# A nanobody against the helical face of a RelE/ParE toxin

An aspartate sits in the middle of the site, its negative charge flanked by a glutamine on one side and, a helical turn away, a phenylalanine at the edge of a hydrophobic patch. The target is a type II toxin-antitoxin system RelE/ParE family toxin from Betaproteobacteria, and the binder is a nanobody. Every structure and binding change described here comes from a computational model, and none is an experimental observation.

Target: MKIQLLSTAFADIAEAQMFYEQQQKDLGVYFQDAIFADIDSLIVYAGVHSQFFGFYRALSKIFPYAIYYKVEAESVIVWHILDCRARPTHIKRMLKN

Starting nanobody: QVKLEESGGGSVQAGGSLRLSCAASGHTSSYKIMGWFRQVPGKEREGVARIRRTYGFAWYADSVRDRFTISQDNAKNTVYLQMNSLKLEDTAIYYCTLGREGGLFSSDDWDVWGQGTQVTVSS

Co-folded model of the target and the binder:
Amino acid sequence: MKIQLLSTAFADIAEAQMFYEQQQKDLGVYFQDAIFADIDSLIVYAGVHSQFFGFYRALSKIFPYAIYYKVEAESVIVWHILDCRARPTHIKRMLKN
Amino acid sequence: QVKLEESGGGSVQAGGSLRLSCAASGHTSSYKIMGWFRQVPGKEREGVARIRRTYGFAWYADSVRDRFTISQDNAKNTVYLQMNSLKLEDTAIYYCTLGREGGLFSSDDWDVWGQGTQVTVSS
């Protein structure tokens, strides 16, 4: 089992960490570390999460973000990492990309 | 034992560029993050940039964002710091680091350190 992040997921993390860093020094680093720990947990937990618009949805342990992913063969493909408070229509639109 | 060897330091005029390299040797598989710190004598070390080795995801201190780029070559077990548009305040000893898990730009969060390489920016 290996984990791959699409460029869209990389962009989501970059945007979110900059947002948090503007709130407080080093909070962006805490976000990054937390979110990658959540992503790494998918080695064990991929496929056990509930689904949302055809994607598995894993909630971050610490931040109000969700990891949207698919399982294909022996890979976990992370598509997006989005704010849980975003409107469902926005999330659905992002997941089409 | 894991060892880090920095290179590429030197003197450059303000506005110039330098590229630092850091080669890691030994058994590094348990270290998830590589990074760069710098230190002006008499002051605390400050974080400059870090990269997650598995995913290639980089992060930068505000003072160097958009001017410095961290990158890696997994085949050579090497990390690079491309420093562009150098300013007088970038003058420091630059240290390469390895960390097991995530870490803040606090020196206490990093496990392995190189000897450092001097970067001097003059006007």
């Amino acid at each position: 089992m290996k984990i791959q992040l699409l460029s869209t997921a990389f962009a989501d993390i970059a945007e979110a960490q900059m947002f948090y860093e503007q709130q407080q020094k080093d909070l962006g680093v805490y976000f990054q570390d937390a979110i990658f720990a959540d992503i790494d947990s998918l080695i064990v937990y991929a496929g056990v999460h509930s689904q949302f618009f055809g994607f598995y949805r894993a909630l971050s342990k610490i931040f109000p973000y969700a990891i949207y992913y698919k399982v294909e063969a022996e890979s976990v493909i992370v598509w997006h990492i989005l704010d849980c408070r975003a409107r469902p229509t926005h999330i659905k639109r992002m997941l089409k990309n | 034992q894991v060892k880090l060897e920095e290179s590429g330091g030197g003197s450059v005029q303000a506005g110039g560029s330098l590229r630092l390299s850091c080669a890691a040797s030994g058994h590094t598989s348990s270290y998830k993050i590589m990074g760069w710190f710098r230190q002006v004598p008499g002051k605390e070390r400050e974080g400059v940039a870090r990269i997650r080795r598995t995913y290639g995801f980089a992060w930068y201190a505000d003072s160097v964002r958009d001017r410095f780029t961290i990158s890696q070559d997994n085949a050579k077990n090497t990390v690079y710091l491309q420093m562009n548009s150098l300013k007088l305040e970038d003058t420091a000893i630059y240290y390469c680091t390895l960390g097991r898990e995530g870490g803040l730009f606090s020196s206490d969060d990093w496990d392995v350190w190189g000897q450092g390489t001097q970067v001097t920016v003059s006007s």

Numbering runs sequentially along each chain, without an antibody scheme. The aspartate is the target's D33, and its neighbors are Q32 and F36. The nanobody meets them mainly through CDR2, where R50 and R52 form salt bridges with D33 and the aromatic Y55, F57 and W59 spread over the surrounding surface. CDR3 adds G103 and L104. Mutations are always in the nanobody, and each mutant is built on and compared with the incumbent, the best design so far.

## CDR2 and its neighbors

R53I replaces a CDR2 arginine that has no lasting contact with the toxin. The change is predicted to stabilize the complex, and the mutant becomes the incumbent. I53 makes no steady contact either, but Y55 now reaches the toxin's F10 and W59 its G28, while the nanobody's D62 comes near the like-charged E21. Any benefit is probably indirect, perhaps through how the loop settles.

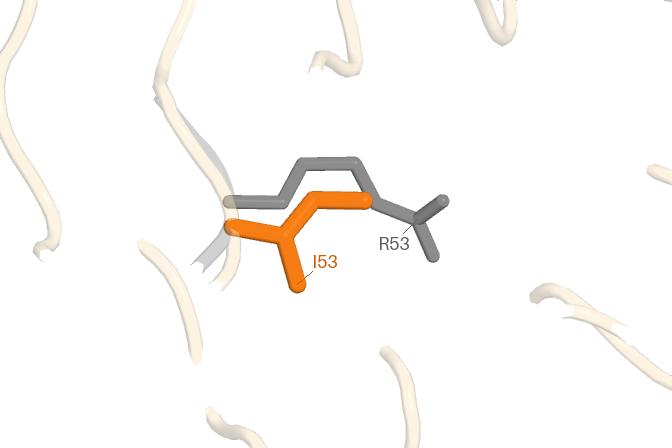
R53I, with no toxin residue near enough to draw; close-ups show old side chains in gray, new ones in orange and toxin residues in blue. Dashes in these pictures mark polar contacts in a single prediction; some don't hold up in repeat predictions, and the text doesn't count them.

I33L/R52Y alters a CDR1 residue that makes no steady contact, along with the arginine that pairs with D33 and leans on F36. The calculation disfavors it. Y52 lies against Q32 and F36 and hydrogen bonds to D33, while L33 stays out of contact. Losing the salt bridge is a likely cost, though the mutations are not separated here.

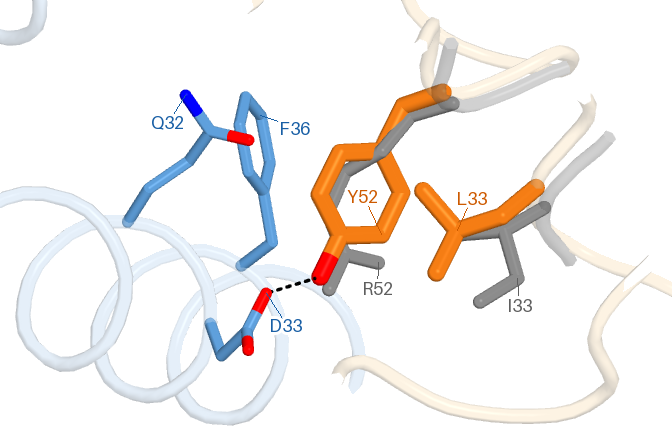
I33L/R52Y, with the toxin's Q32, D33 and F36.

In Y55R/L104P, the outgoing tyrosine covers the toxin's L5, F10 and F36 and hydrogen bonds to D40, and the leucine rests on D26 and V29. The pair is predicted to destabilize the complex severely, and the model finds no reliable docking arrangement. A charge on a hydrophobic patch or a proline constraining CDR3 could be responsible.

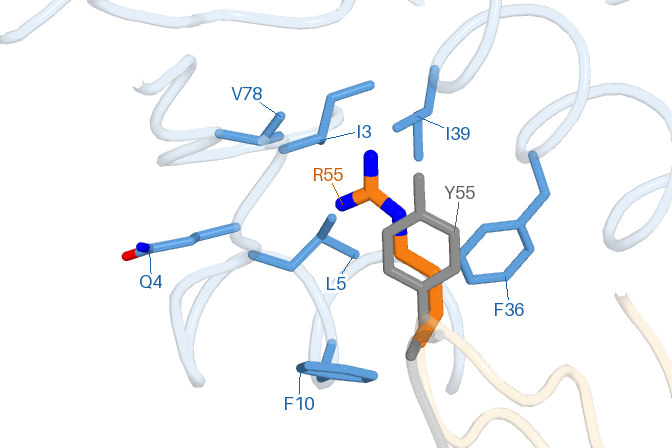
Y55R laid onto the earlier design's pose, near the toxin's L5, F10, F36 and I39.

F57H/G103N changes the ring that nestles among the toxin's F10, I13, A14, Q17, Q32 and F36, and the glycine whose backbone bonds to D33. This mutant is strongly disfavored and cannot be placed with confidence either. Histidine is polar for such a pocket, and asparagine may crowd the loop.

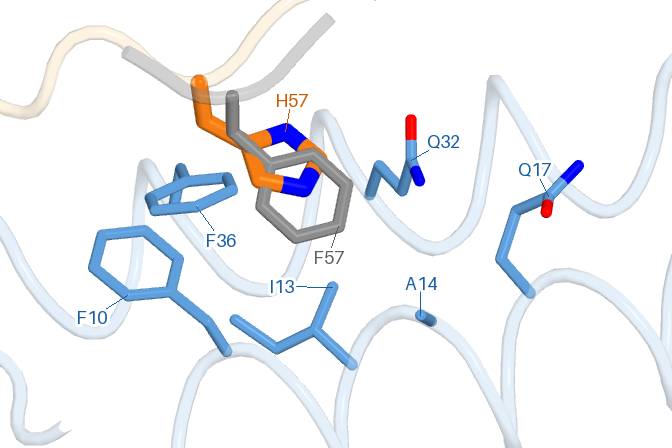
F57H among the toxin's F10, I13, A14, Q17, Q32 and F36.

## The backbone near Q32 and D33

A58P replaces an alanine that only grazes the toxin's Q17 and Q32. Predicted stability is essentially unchanged, so the incumbent stays. The backbone of P58 hydrogen bonds to Q32, but F57 and W59 lose touch with Q17, and W59 with E21, which may cancel the gain.

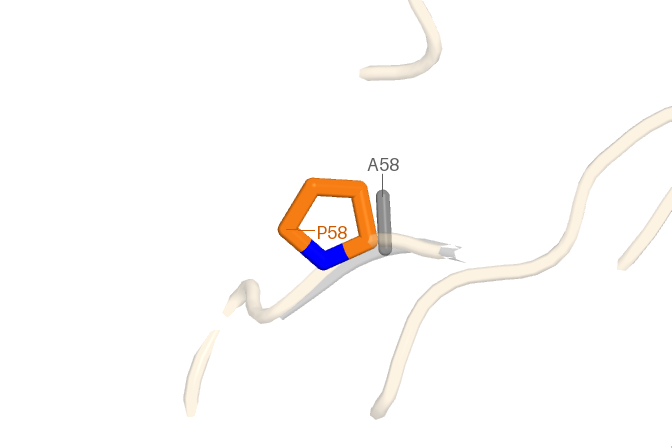
A58P, with no toxin residue close enough to draw.

A58P/L104G combines that proline with removal of the leucine lying on D26 and V29. The calculation favors it by a wide margin, and it becomes the incumbent, carrying R53I/A58P/L104G. P58 again bonds to Q32, the backbone of G104 bonds to D33, and W59 and the framework's R65 settle onto the toxin's M18, although D62 loses a salt bridge with K25. Since A58P alone was neutral, L104G makes the difference, at least alongside the proline. Glycine probably lets the main chain approach the aspartate.

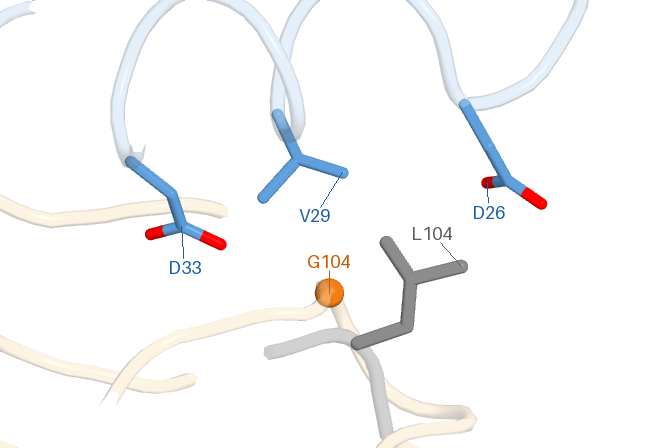
L104G beside the toxin's D26, V29 and D33.

G102I/G104E adds side chains to a glycine that brushes D33 and to the glycine that now bonds to it. A large destabilization is predicted. I102 still only brushes D33, E104 has no steady partner, and the P58 bond to Q32 disappears. Glutamate may be repelled by the aspartate, and either side chain could disturb the loop.

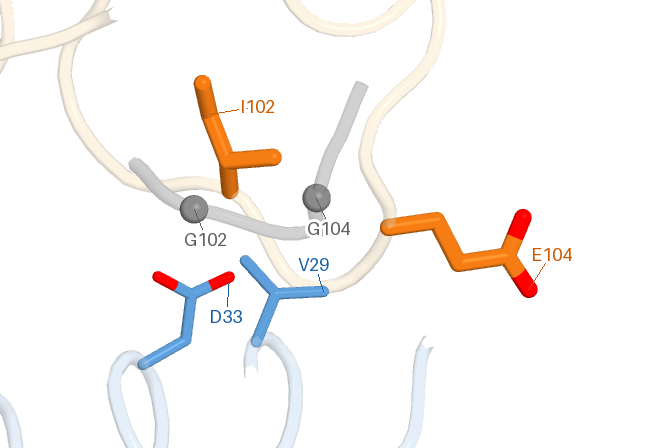
G102I/G104E near the toxin's V29 and D33.

W59Y/G103S changes the tryptophan spanning the toxin's Q17, M18, E21, G28 and V29, plus the other glycine bonded to D33. It is disfavored by the calculation. Y59 hydrogen bonds to E21 but no longer covers M18 or G28, and S103 loses the backbone bond. The nanobody's E101 also comes near the like-charged D40. The new polar contact apparently cannot offset these changes.

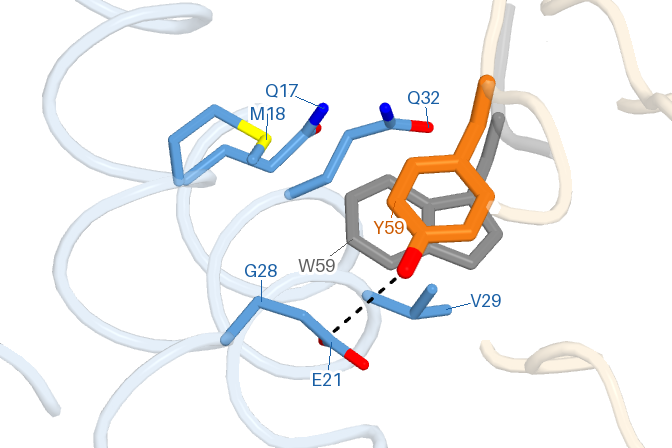
W59Y with the toxin's Q17, M18, E21, G28, V29 and Q32.

R52G/P58K removes the arginine that engages D33 and F36 and the proline bonded to Q32. The mutant is heavily disfavored, with no trustworthy model of the complex. Both mutations probably loosen CDR2, and one also deletes a salt bridge.

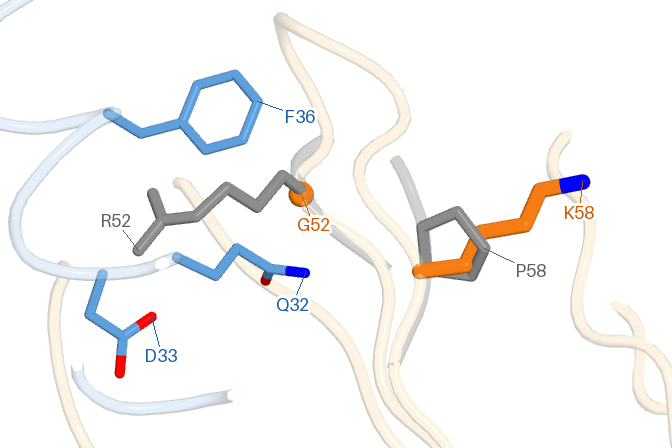
R52G/P58K overlaid on the earlier design's pose, with the toxin's Q32, D33 and F36.

## The surface around F36

F57W enlarges the ring seated between the toxin's F10, I13, A14, Q17, Q32 and F36. On its own, it is predicted to destabilize the complex. W57 keeps those neighbors and hydrogen bonds to Q17, but R65 leaves M18. The bulkier ring may shift the nanobody out of its best fit.

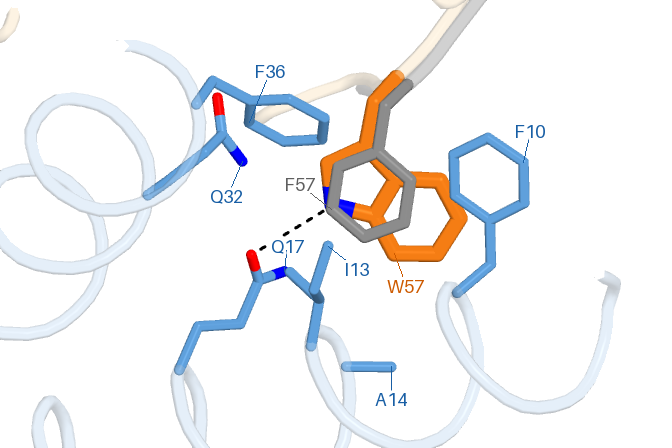
F57W among the toxin's F10, I13, A14, Q17, Q32 and F36.

R52Y, this time alone, replaces the arginine that pairs with D33 and lies against F36. The predicted destabilization is large. Y52 keeps only F36, and G104 loses its bond to D33 as well. The arginine seems both to complement the charge and to help hold D33 where CDR3 can reach it.

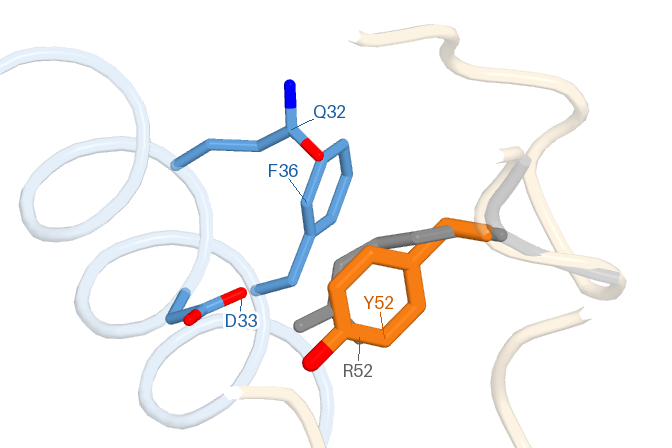
R52Y beside the toxin's Q32, D33 and F36.

F57I/G104L swaps the pocket-filling ring for a branched side chain and restores leucine where glycine bonds to D33. The calculation strongly disfavors the pair. I57 reaches only F10 and F36, and L104 returns to D26 and V29 without the backbone bond. The Y55 bond to D40 and the P58 bond to Q32 also go. An underfilled pocket probably compounds the reversal of L104G.

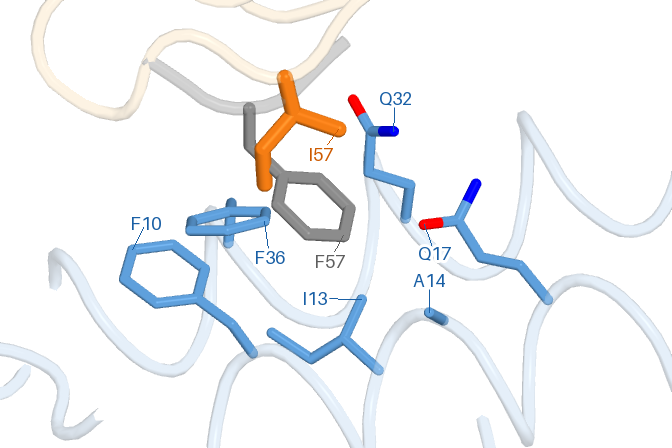
F57I with the toxin's F10, I13, A14, Q17, Q32 and F36.

R50K/F57W changes the arginine linking Q32 and D33 together with the pocket phenylalanine. It is predicted to destabilize the complex greatly, whereas F57W alone had a milder effect. K50 keeps the salt bridge but misses Q32, which now bonds to W57 instead of P58, and W59 slips off Q17 and M18. Charge alone seems insufficient at position 50, where arginine's broad guanidinium group can serve both partners.

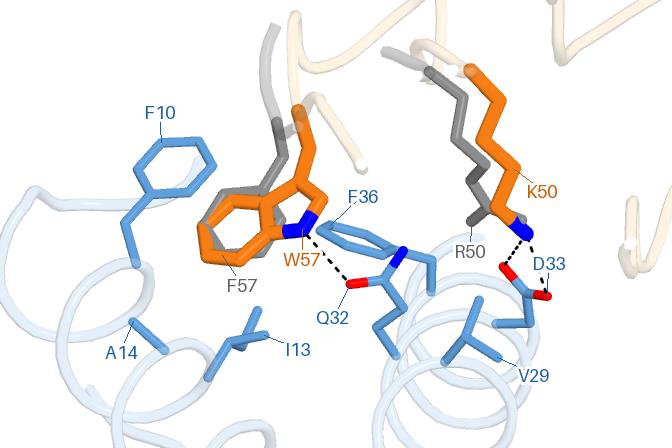
R50K/F57W near the toxin's F10, I13, A14, Q32, D33 and F36.

R50Q/Y55F neutralizes that same arginine and removes the hydroxyl from the tyrosine bonded to D40. This mutant is sharply disfavored. Q50 scarcely reaches Q32 and has no salt bridge, while F55 sits on the toxin's I3, L5, F36 and I39 without bonding to D40. Either lost polar interaction could explain the result.

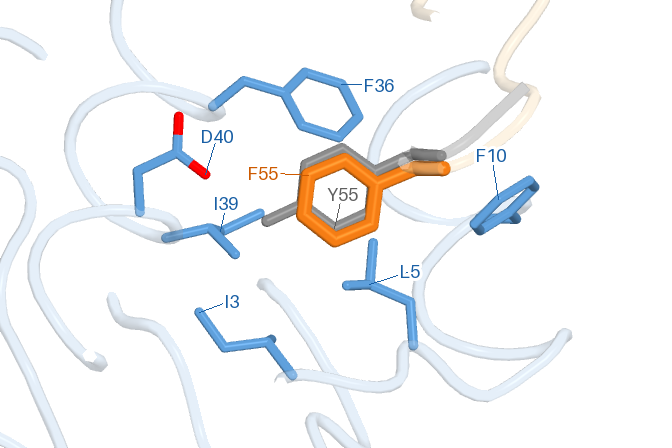
Y55F with the toxin's I3, L5, F10, F36, I39 and D40.

## Along CDR2 and CDR3

P58Q replaces the proline whose backbone bonds to Q32. The calculation predicts a much less stable complex. Q58 merely skims Q17 and Q32, R65 leaves M18, and G104 lets go of D33. Although proline was neutral when first introduced, its rigidity may support the arrangement that G104 needs.

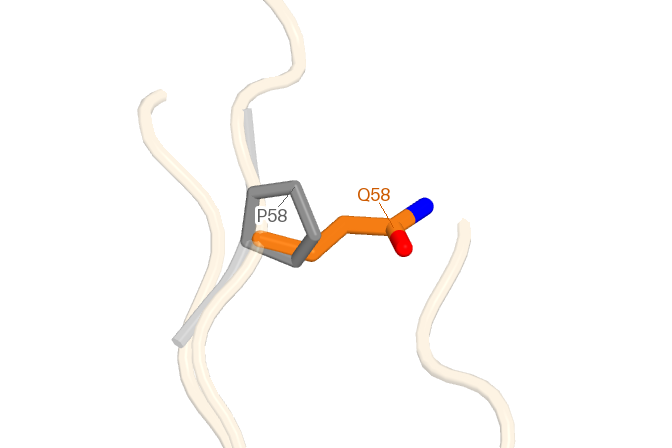
P58Q, with no toxin residue close enough to draw.

D109A removes a CDR3 charge that has no steady partner on the toxin. The calculation is indifferent to it, and the mutation is not kept. A109 makes no steady contact either, consistent with a position outside the interface.

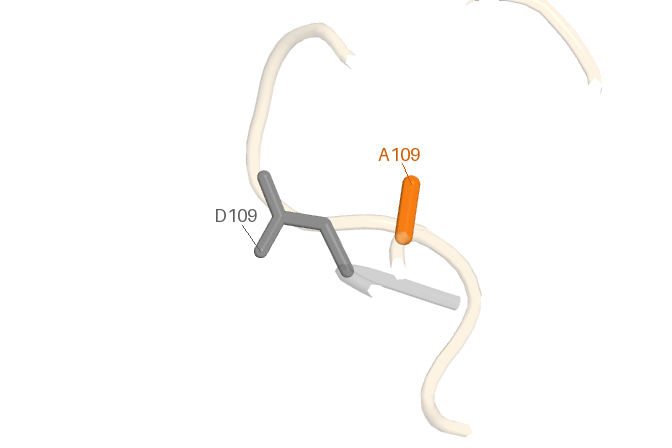
D109A, with no toxin residue within drawing range.

R52Y/F57H replaces the arginine on D33 and F36 and the phenylalanine in the neighboring pocket. The pair is predicted to destabilize the complex. Y52 rests on Q32 and F36 with no salt bridge, while H57 stays in the pocket and hydrogen bonds to Q17. The penalty is smaller than for R52Y alone, which the contacts do not clearly explain.

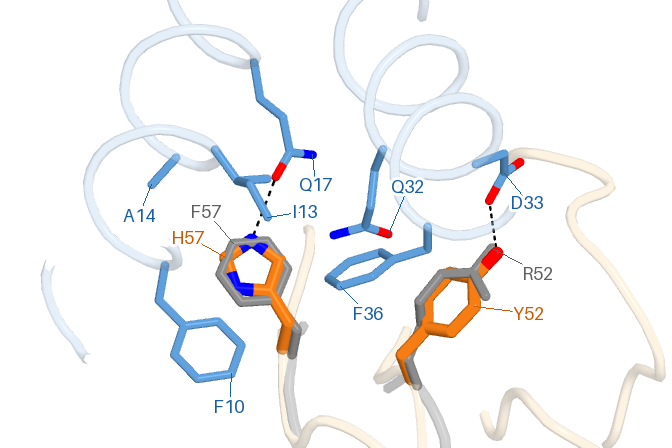
R52Y/F57H with the toxin's F10, I13, A14, Q17, Q32, D33 and F36.

## The whole interface

The best design is R53I/A58P/L104G, which the calculation strongly favors over the starting nanobody and docks with confidence.

Final nanobody: QVKLEESGGGSVQAGGSLRLSCAASGHTSSYKIMGWFRQVPGKEREGVARIRITYGFPWYADSVRDRFTISQDNAKNTVYLQMNSLKLEDTAIYYCTLGREGGGFSSDDWDVWGQGTQVTVSS

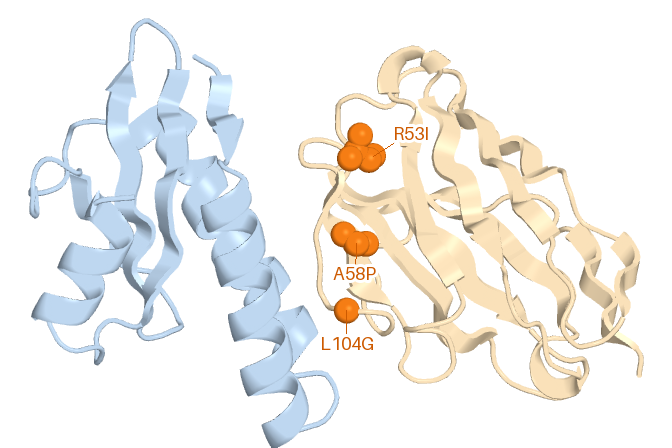
The final complex, with the toxin in pale blue, the nanobody in pale orange and the side chains that differ from the start as orange spheres.

The predictions favor surrounding the toxin's D33 with positive charge and backbone hydrogen bonds. On the nanobody, that means arginines at 50 and 52 and glycines at 103 and 104. Proline at 58 presents its backbone to the toxin's Q32 and appears to work together with G104. Away from direct contact, isoleucine is preferred to arginine at 53.

Around this polar center, the predictions favor fitted aromatic rings. Phenylalanine at 57 fills the pocket by the toxin's F10 and F36, and tryptophan at 59 covers M18 through to V29. Tyrosine at 55 combines hydrophobic cover with a bond to D40, which also pairs with the nanobody's K32. The evidence for 50, 55, 59 and 103 comes only from double mutants, so those preferences are less certain.

The changes to avoid, by these predictions, are removing the arginines, adding side chains to the CDR3 glycines, giving up the proline once G104 is in place, and trading a well-fitted ring for an extra hydrogen bond.